Editing a minibinder against a Zavarzinia HIRAN domain-containing protein

Target sequence: MRNVDGSSRQQILTRCRAGDPVELRPEPTNPHDSNAVAVYVSGRQVGYVSRQKAPRILRDIECSRIIFVSVYKVSGGTKEKPSRGIVLYVAVRA

Starting binder sequence: MKKGENVRMEIEDSQLIYDDKKKIIEVKFSDKELVFDLKKKPKISEKPLSPEDKATLKFFLEFLLKYFNHKGFKELLKLLQ

The two are predicted to dock like this:
């Protein structure tokens, strides 16, 4: 999957490090999921919040409860699991 | 800095909730829950945490120390050494 500037999301993930700040961007016009929340690192999209968690995260964004979101770790990128994933750390006002 | 504010933190299926009015931390891992009262002398259970859960708890407590600057978080971090 690629960003609008042609960059590969898997390639962007190779540069992500624990502690990197993350921006969450709602996509209410997404034709596949109106609850979709895109995950950005350094101005480039690396993926989406899971469908299971997206509705809650979207409410936290809409109610301005997000304190911060950052990269907890990058998973995968080995011979056994060549596809990389991103694990987020989310802190919200309760 | 954010007196009286409650905070929820999540990493995958692990969650921490801190109540700044009661000074109580509740941590939920996949197979156990921990409760710490910052008004009492901090104590970590003798039952060992996995390396992953220990790292997660340290990460949560480091944020809380920075955000609230309460010495109880620092004391708990010392016990996780």
């Amino acid at each position: 999957m690629r960003n609008v500037d042609g960059s590969s999301r898997q390639q962007i993930l190779t540069r992500c490090r624990a502690g990197d700040p993350v921006e969450l961007r709602p996509e209410p016009t997404n034709p596949h999921d109106s609850n979709a929340v895109a995950v950005y690192v350094s101005g480039r999209q690396v993926g989406y919040v899971s469908r299971q968690k997206a509705p809650r995260i979207l409410r936290d964004i809409e109610c301005s409860r997000i304190i911060f979101v950052s990269v907890y770790k990058v998973s995968g990128g080995t011979k056994e699991k060549p596809s990389r994933g991103i694990v987020l750390y989310v802190a919200v006002r309760a | 800095m954010k007196k009286g504010e409650n905070v929820r933190m999540e990493i995958e299926d692990s969650q921490l909730i801190y109540d700044d009015k009661k000074k109580i931390i509740e941590v939920k891992f996949s197979d156990k829950e921990l409760v710490f009262d910052l008004k009492k002398k901090p104590k970590i259970s003798e039952k060992p945490l996995s390396p992953e859960d220990k790292a997660t708890l340290k990460f949560f407590l480091e944020f809380l120390l920075k955000y609230f600057n309460h010495k109880g978080f620092k004391e708990l971090l010392k016990l996780l050494q």

The target site consists of strand residues I67, F68, Y72, K73 and V87 through R93, the loop residue A94, and helix residues K53, R56 and D60. The 81-residue binder pairs its first strand with target V90 and V92 through backbone hydrogen bonds, while its first helix rests against the target's aromatic side chains.

All structures and binding effects here are computed, and none is measured. Each step edits the incumbent, meaning the best design so far, and is compared with it.

Step 1 combines N6->F and E10->Q. The binder's loop residue N6 packs against target A94 and hydrogen-bonds to its backbone, while E10, on the strand, forms a salt bridge with target R56 and a backbone bond with V90. With this pair, the binder ends up with far worse predicted binding. The A94 contacts and the V90 bond survive, but the salt bridge goes. Lost charge pairing or a poorly suited aromatic ring in the loop could be responsible, and this step cannot separate them.

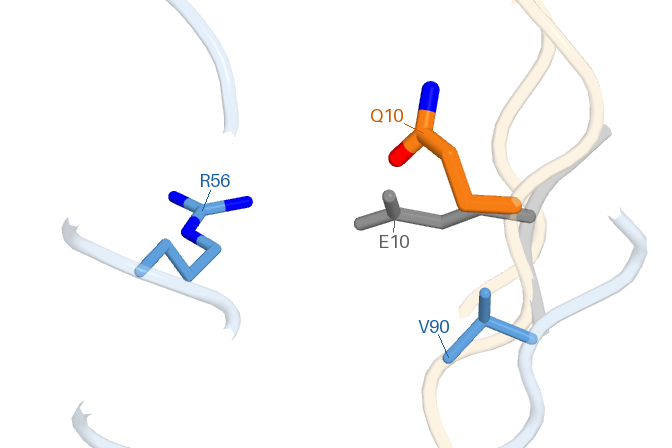
E10->Q beside target R56 and V90, with the old side chain in gray, the new one in orange and target residues in blue. The close-ups each come from a single predicted structure, whose polar contacts are dashed; only those that persist from model to model count as bonds in the text.

Step 2 tries E10->W, again replacing the partner of target R56. Once it is introduced, the binder is predicted to be neither tighter nor weaker. Tryptophan keeps the backbone bond and packs against target I57, V90 and V92, so nonpolar contact may make up for the missing salt bridge. The starting design remains the incumbent.

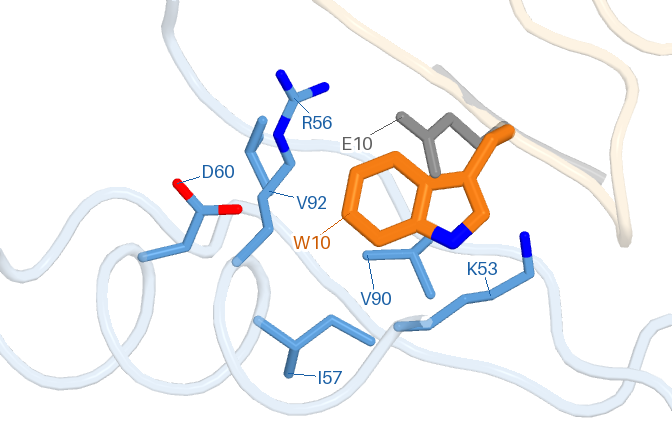
E10->W among target K53, R56, I57, D60, V90 and V92.

Step 3 makes R8->A on the binder's strand, where arginine packs against target V92 and bonds to its backbone. The bottom line is that predicted binding is essentially unaffected. Alanine loses the packing but keeps the backbone bond, and binder E10 gains a salt bridge to target K53, which may compensate.

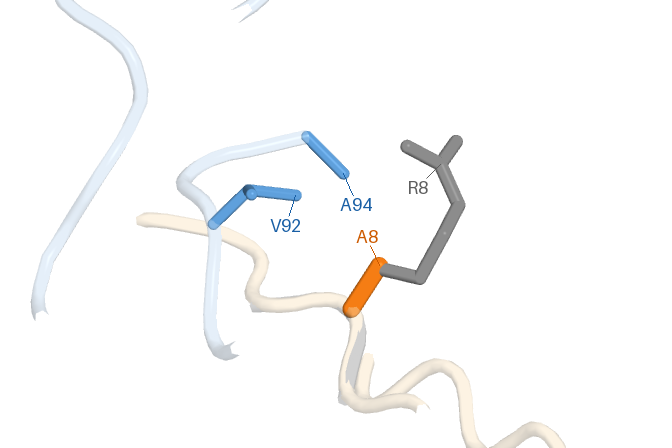
R8->A near target V92 and A94.

Step 4 makes E12->S in the loop after the strand, where glutamate touches target V87 and its backbone bonds to K53. The edit yields a binder expected to grip the target about as firmly as the incumbent does. Serine keeps the K53 bond and gives up V87, suggesting that this packing contributes little here.

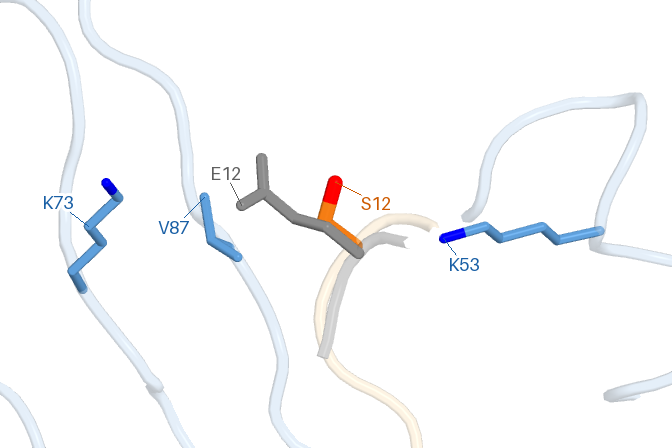
E12->S with target K53, K73 and V87.

Step 5 pairs E10->I with I11->V. Binder E10 bridges to target R56, and I11 lies against target Y72 and Y89. With these edits, the binder ends up binding better in the prediction and becomes the incumbent. I10 keeps only the backbone bond to target V90, and V11 still reaches both tyrosines. Elsewhere, binder M9 gains contact with target F68, and binder T56 hydrogen-bonds to target Y89. Isoleucine favors strands, and the shorter valine may let neighbors settle closer, but neither edit can be credited alone.

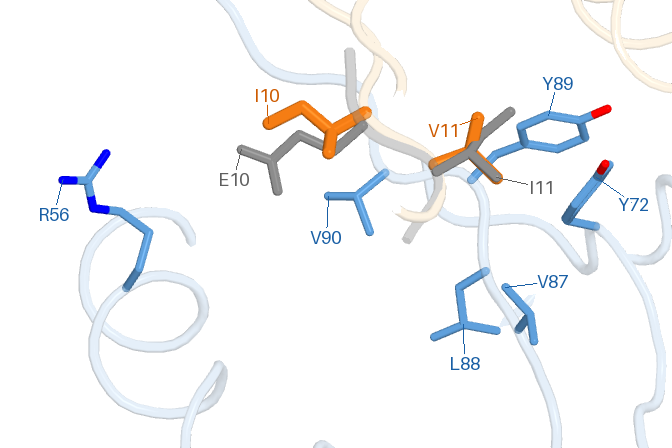
E10->I and I11->V with target R56, Y72, Y89 and V90.

Step 6 returns to R8->A on this new background, where binder R8 packs against target V92 and sits near the like charge of target R56. Once it is introduced, the binder is predicted to become weaker. Only the backbone bond to V92 remains. Binder position 10 can no longer form a compensating salt bridge, which may be why an edit tolerated earlier now has a cost.

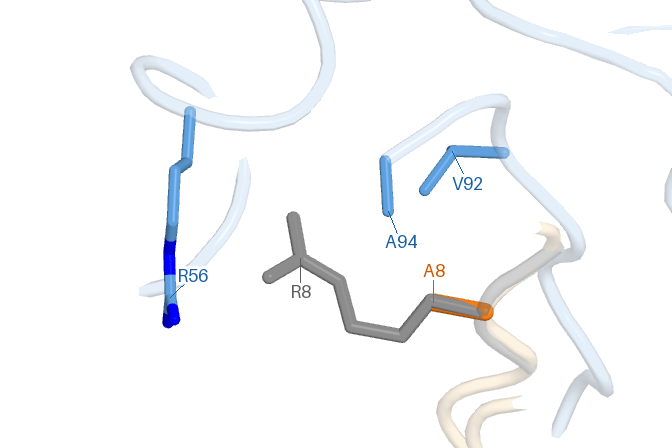
R8->A with target R56, V92 and A94.

Step 7 tries R8->L, replacing the same arginine over target V92 with a branched nonpolar side chain. The bottom line is much poorer predicted binding. Leucine retains both the packing and the backbone bond, but binder M9 loses target F68, and binder T56 shifts from target Y89 to Y72. The interface appears to settle differently, and removing the like charge brings no net benefit.

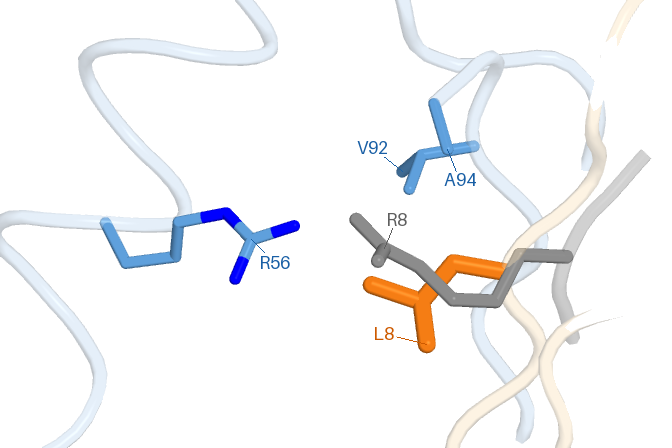
R8->L with target R56, V92 and A94.

Step 8 combines I10->V and E12->S. Binder I10 bonds to the backbone of target V90, and E12 touches target V87. The pair yields a binder expected to grip less firmly than the incumbent. S12 trades V87 for a backbone bond to target K53, and binder R8 gains a salt bridge to target D60, but binder M9 and T56 lose target F68 and Y89, respectively. Those losses may outweigh the gains, though either edit could cause them.

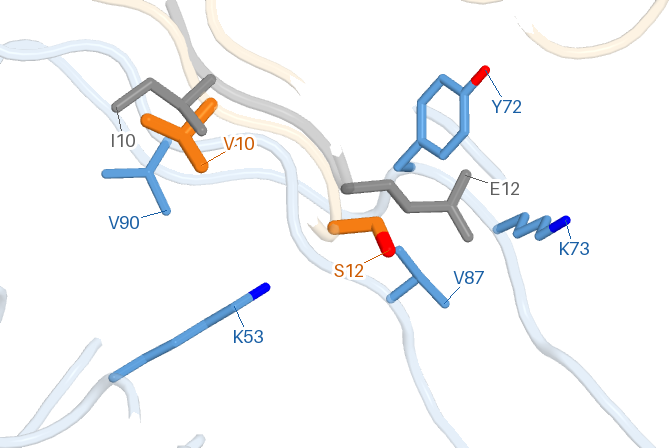
I10->V and E12->S with target K53, V87 and V90.

Step 9 makes E5->P and E52->L. The binder's loop residue E5 forms a salt bridge with target R93, while E52, on the helix, only grazes target Y72. As for this combination, the binder ends up with far worse predicted binding. Proline finds no stable contact, leucine merely brushes target Y72 and K73, and binder T56 loses its bond to target Y89. The missing salt bridge and a stiffened loop are plausible causes, but L52 may contribute too.

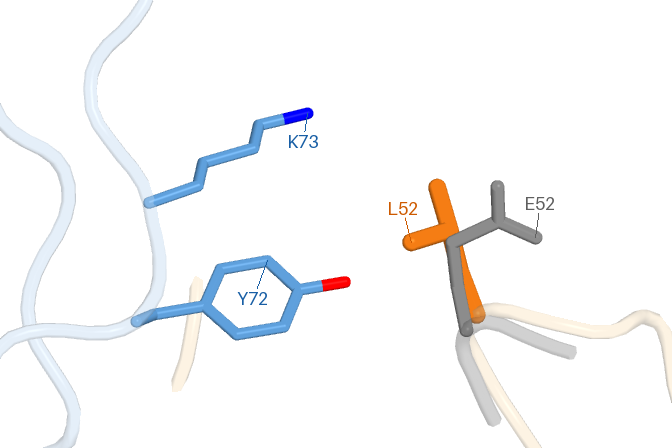
E52->L near target Y72 and K73.

Step 10 makes F63->L on the binder's helix, where the ring packs against target I67 and F68. Once it is introduced, the binder is predicted to become much weaker. Leucine reaches only F68, while binder M9 loses that residue and binder T56 loses its bond to target Y89. The larger ring probably fills this nonpolar patch and steadies its neighbors.

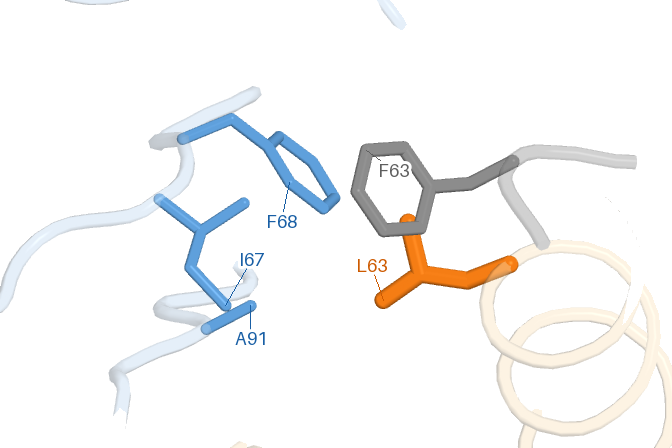
F63->L with target I67, F68 and A91.

Step 11 tries E52->Q at the binder position that skims target Y72. The bottom line is no appreciable change in predicted binding. Glutamine makes the same glancing contact, so the charge seems dispensable in this design. The incumbent stays.

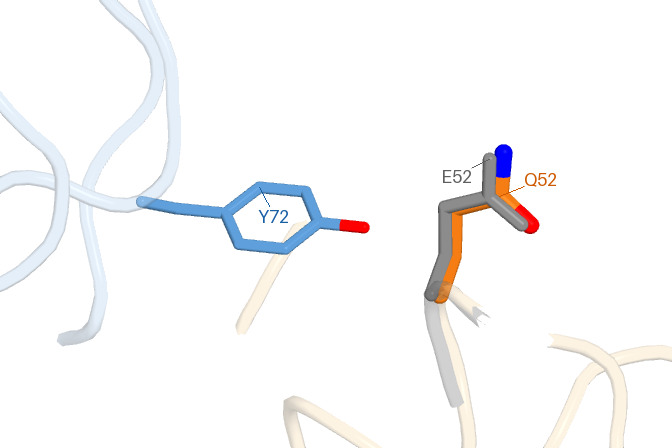
E52->Q beside target Y72.

Step 12 pairs E12->P with F63->E, replacing binder residues that touch target V87 and the I67/F68 patch, respectively. This yields a binder expected to grip far less firmly. The model cannot place it reliably, so no new contacts can be read. A charge on a nonpolar patch is likely to be costly, although proline may also distort the loop.

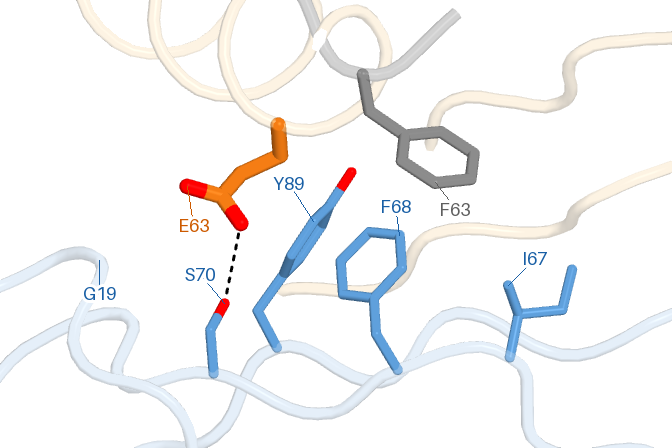
F63->E with target I67, F68 and Y89.

Step 13 makes T56->I on the binder's helix, where threonine touches and hydrogen-bonds to target Y89. With this edit, the binder ends up with better predicted binding, and I56 is carried forward. Isoleucine gives up the hydrogen bond but packs against both target Y72 and Y89. Covering the rings with nonpolar surface is apparently worth more than the polar contact.

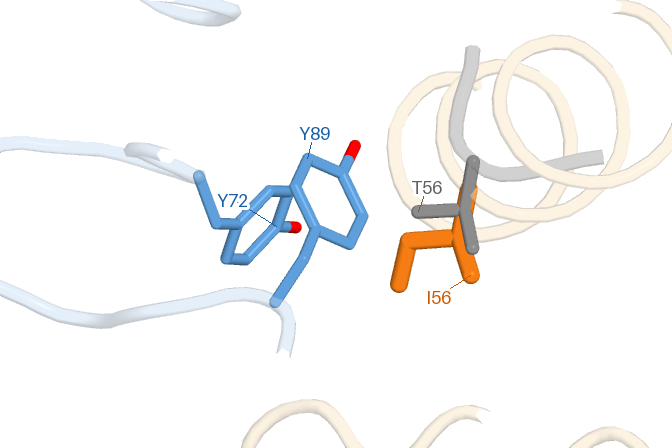
T56->I with target Y72 and Y89.

Step 14 tries R8->M. In this incumbent, binder R8 touches target A94, bonds to the V92 backbone and remains close to R56. Once methionine is introduced, the binder is predicted to become weaker. M8 keeps the backbone bond and packs against target R56 and V92 instead of A94. The contacts do not clearly explain why arginine does better.

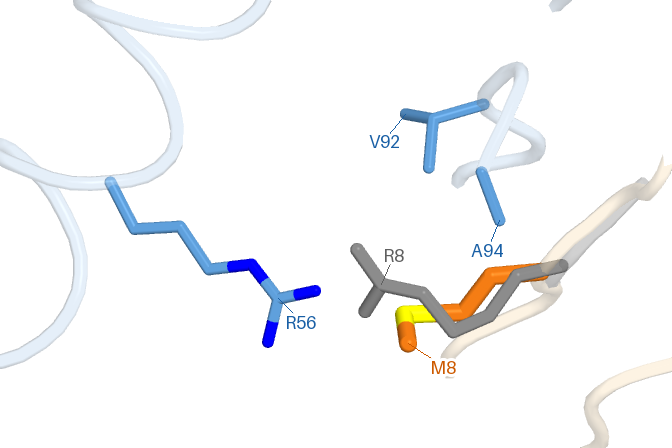
R8->M with target R56, V92 and A94.

Step 15 combines E12->G and A55->H. Binder E12 now touches target Y72 and V87 and bridges to K73, while A55, on the helix, scarcely reaches target Y89. The bottom line is roughly unchanged predicted binding, and the pair is not kept. Glycine has only a backbone bond to target K53, and histidine packs against target Y72, so gains and losses may cancel.

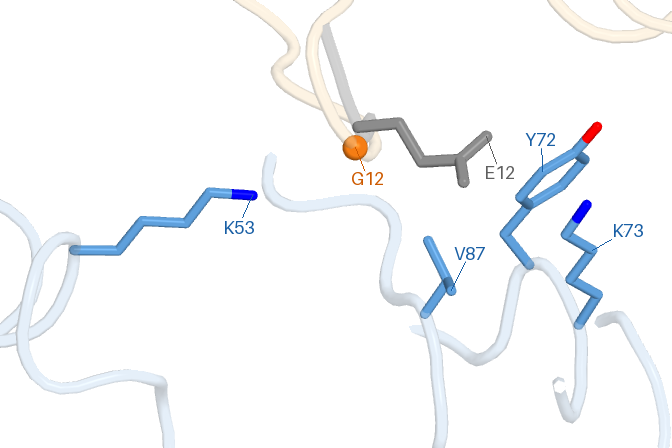
E12->G with target K53, Y72, K73 and V87.

Step 16 makes N6->S, where the binder's asparagine packs against target A94 and bonds to its backbone. It yields a binder expected to grip about as firmly as the incumbent, which stays. Serine loses the packing and keeps the bond, suggesting that a small polar side chain is enough here.

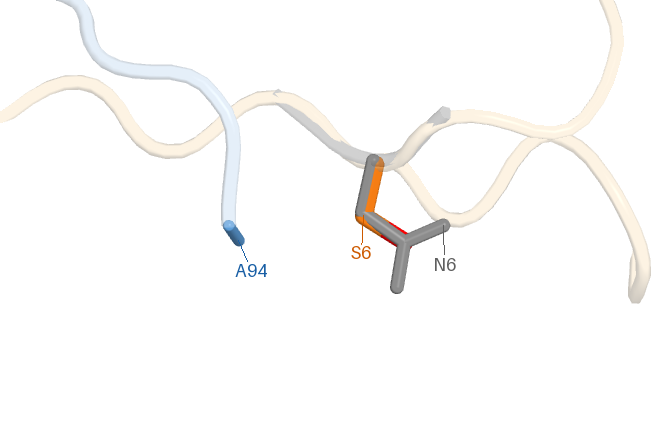
N6->S beside target A94.

Step 17 makes F59->L on the binder's helix, where the ring lies against target F68 and Y89. As for this edit, the binder ends up binding better in the prediction and becomes the incumbent. Leucine packs against target Y72 and Y89, and its backbone hydrogen-bonds to Y89. Binder I56 loses Y89, but binder I10 now packs against target V90. The smaller side chain may let the helix seat more snugly.

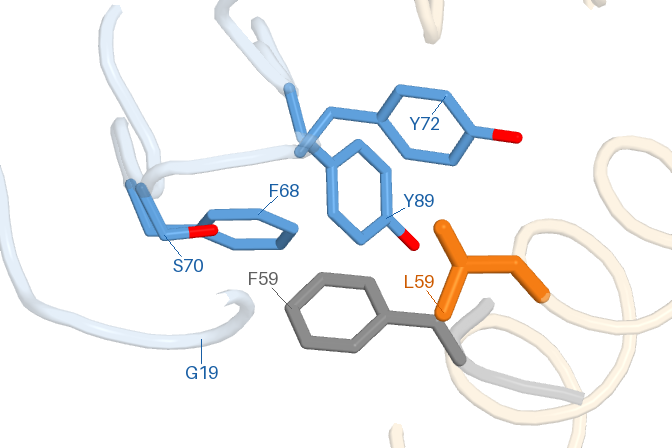
F59->L with target F68, Y72 and Y89.

Step 18 makes V11->A on the binder's strand, where valine touches target Y72 and Y89. Once it is introduced, the binder is predicted to become weaker. Alanine reaches only Y72, probably leaving a gap beside Y89 that a regained salt bridge from binder E12 to target K73 does not offset.

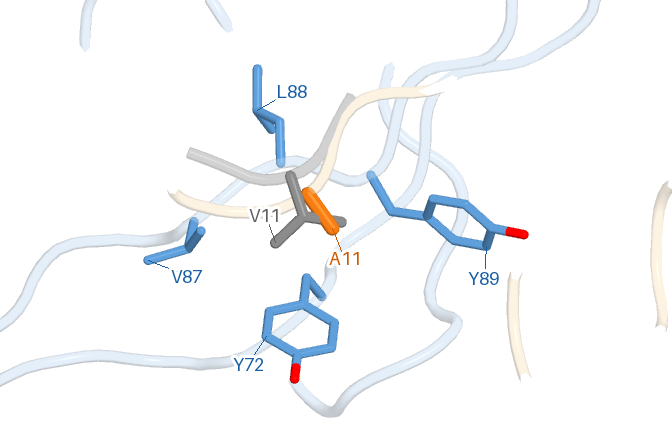
V11->A with target Y72, V87, L88 and Y89.

The best design overall comes from step 17. It carries E10->I, I11->V, T56->I and F59->L, and is predicted to bind far better than the start, with a confidently modelled interface.

Final binder sequence: MKKGENVRMIVEDSQLIYDDKKKIIEVKFSDKELVFDLKKKPKISEKPLSPEDKAILKLFLEFLLKYFNHKGFKELLKLLQ

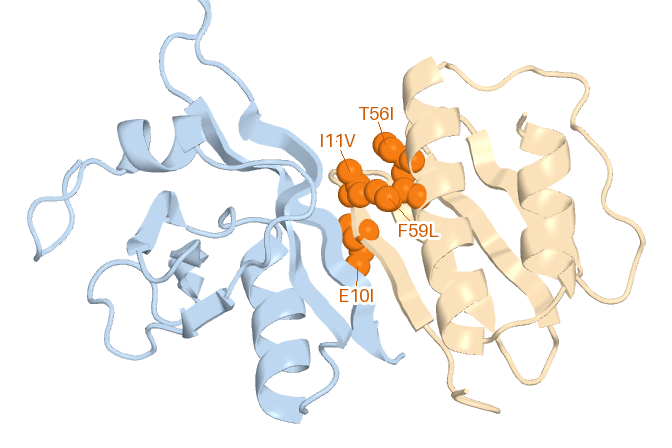
The whole final complex, with the target in pale blue, the binder in pale orange and side chains that differ from the start as orange spheres.

For this target, the predictions favor backbone bonds from binder positions 6, 8 and 10 to target A94, V92 and V90, together with well-fitted nonpolar side chains over target I67, F68, Y72 and Y89. On the binder, that means isoleucine at 10 paired with valine at 11, isoleucine at 56, leucine at 59 and phenylalanine at 63. Binder V7, M9, F60 and Y67 complete this surface, though they are never varied. With I10 and V11 in place, arginine is preferred at 8 despite the nearby positive charge.

At the binder's edges, the predictions tolerate serine at 6, glutamine at 52 and, in some combinations, a small residue at 12. They disfavor shrinking F63, cutting V11 to alanine, and replacing R8 with alanine, leucine or methionine in the improved designs. Phenylalanine at 6, proline at 5 or 12 and glutamate at 63 also warrant caution, although each is seen only alongside another edit.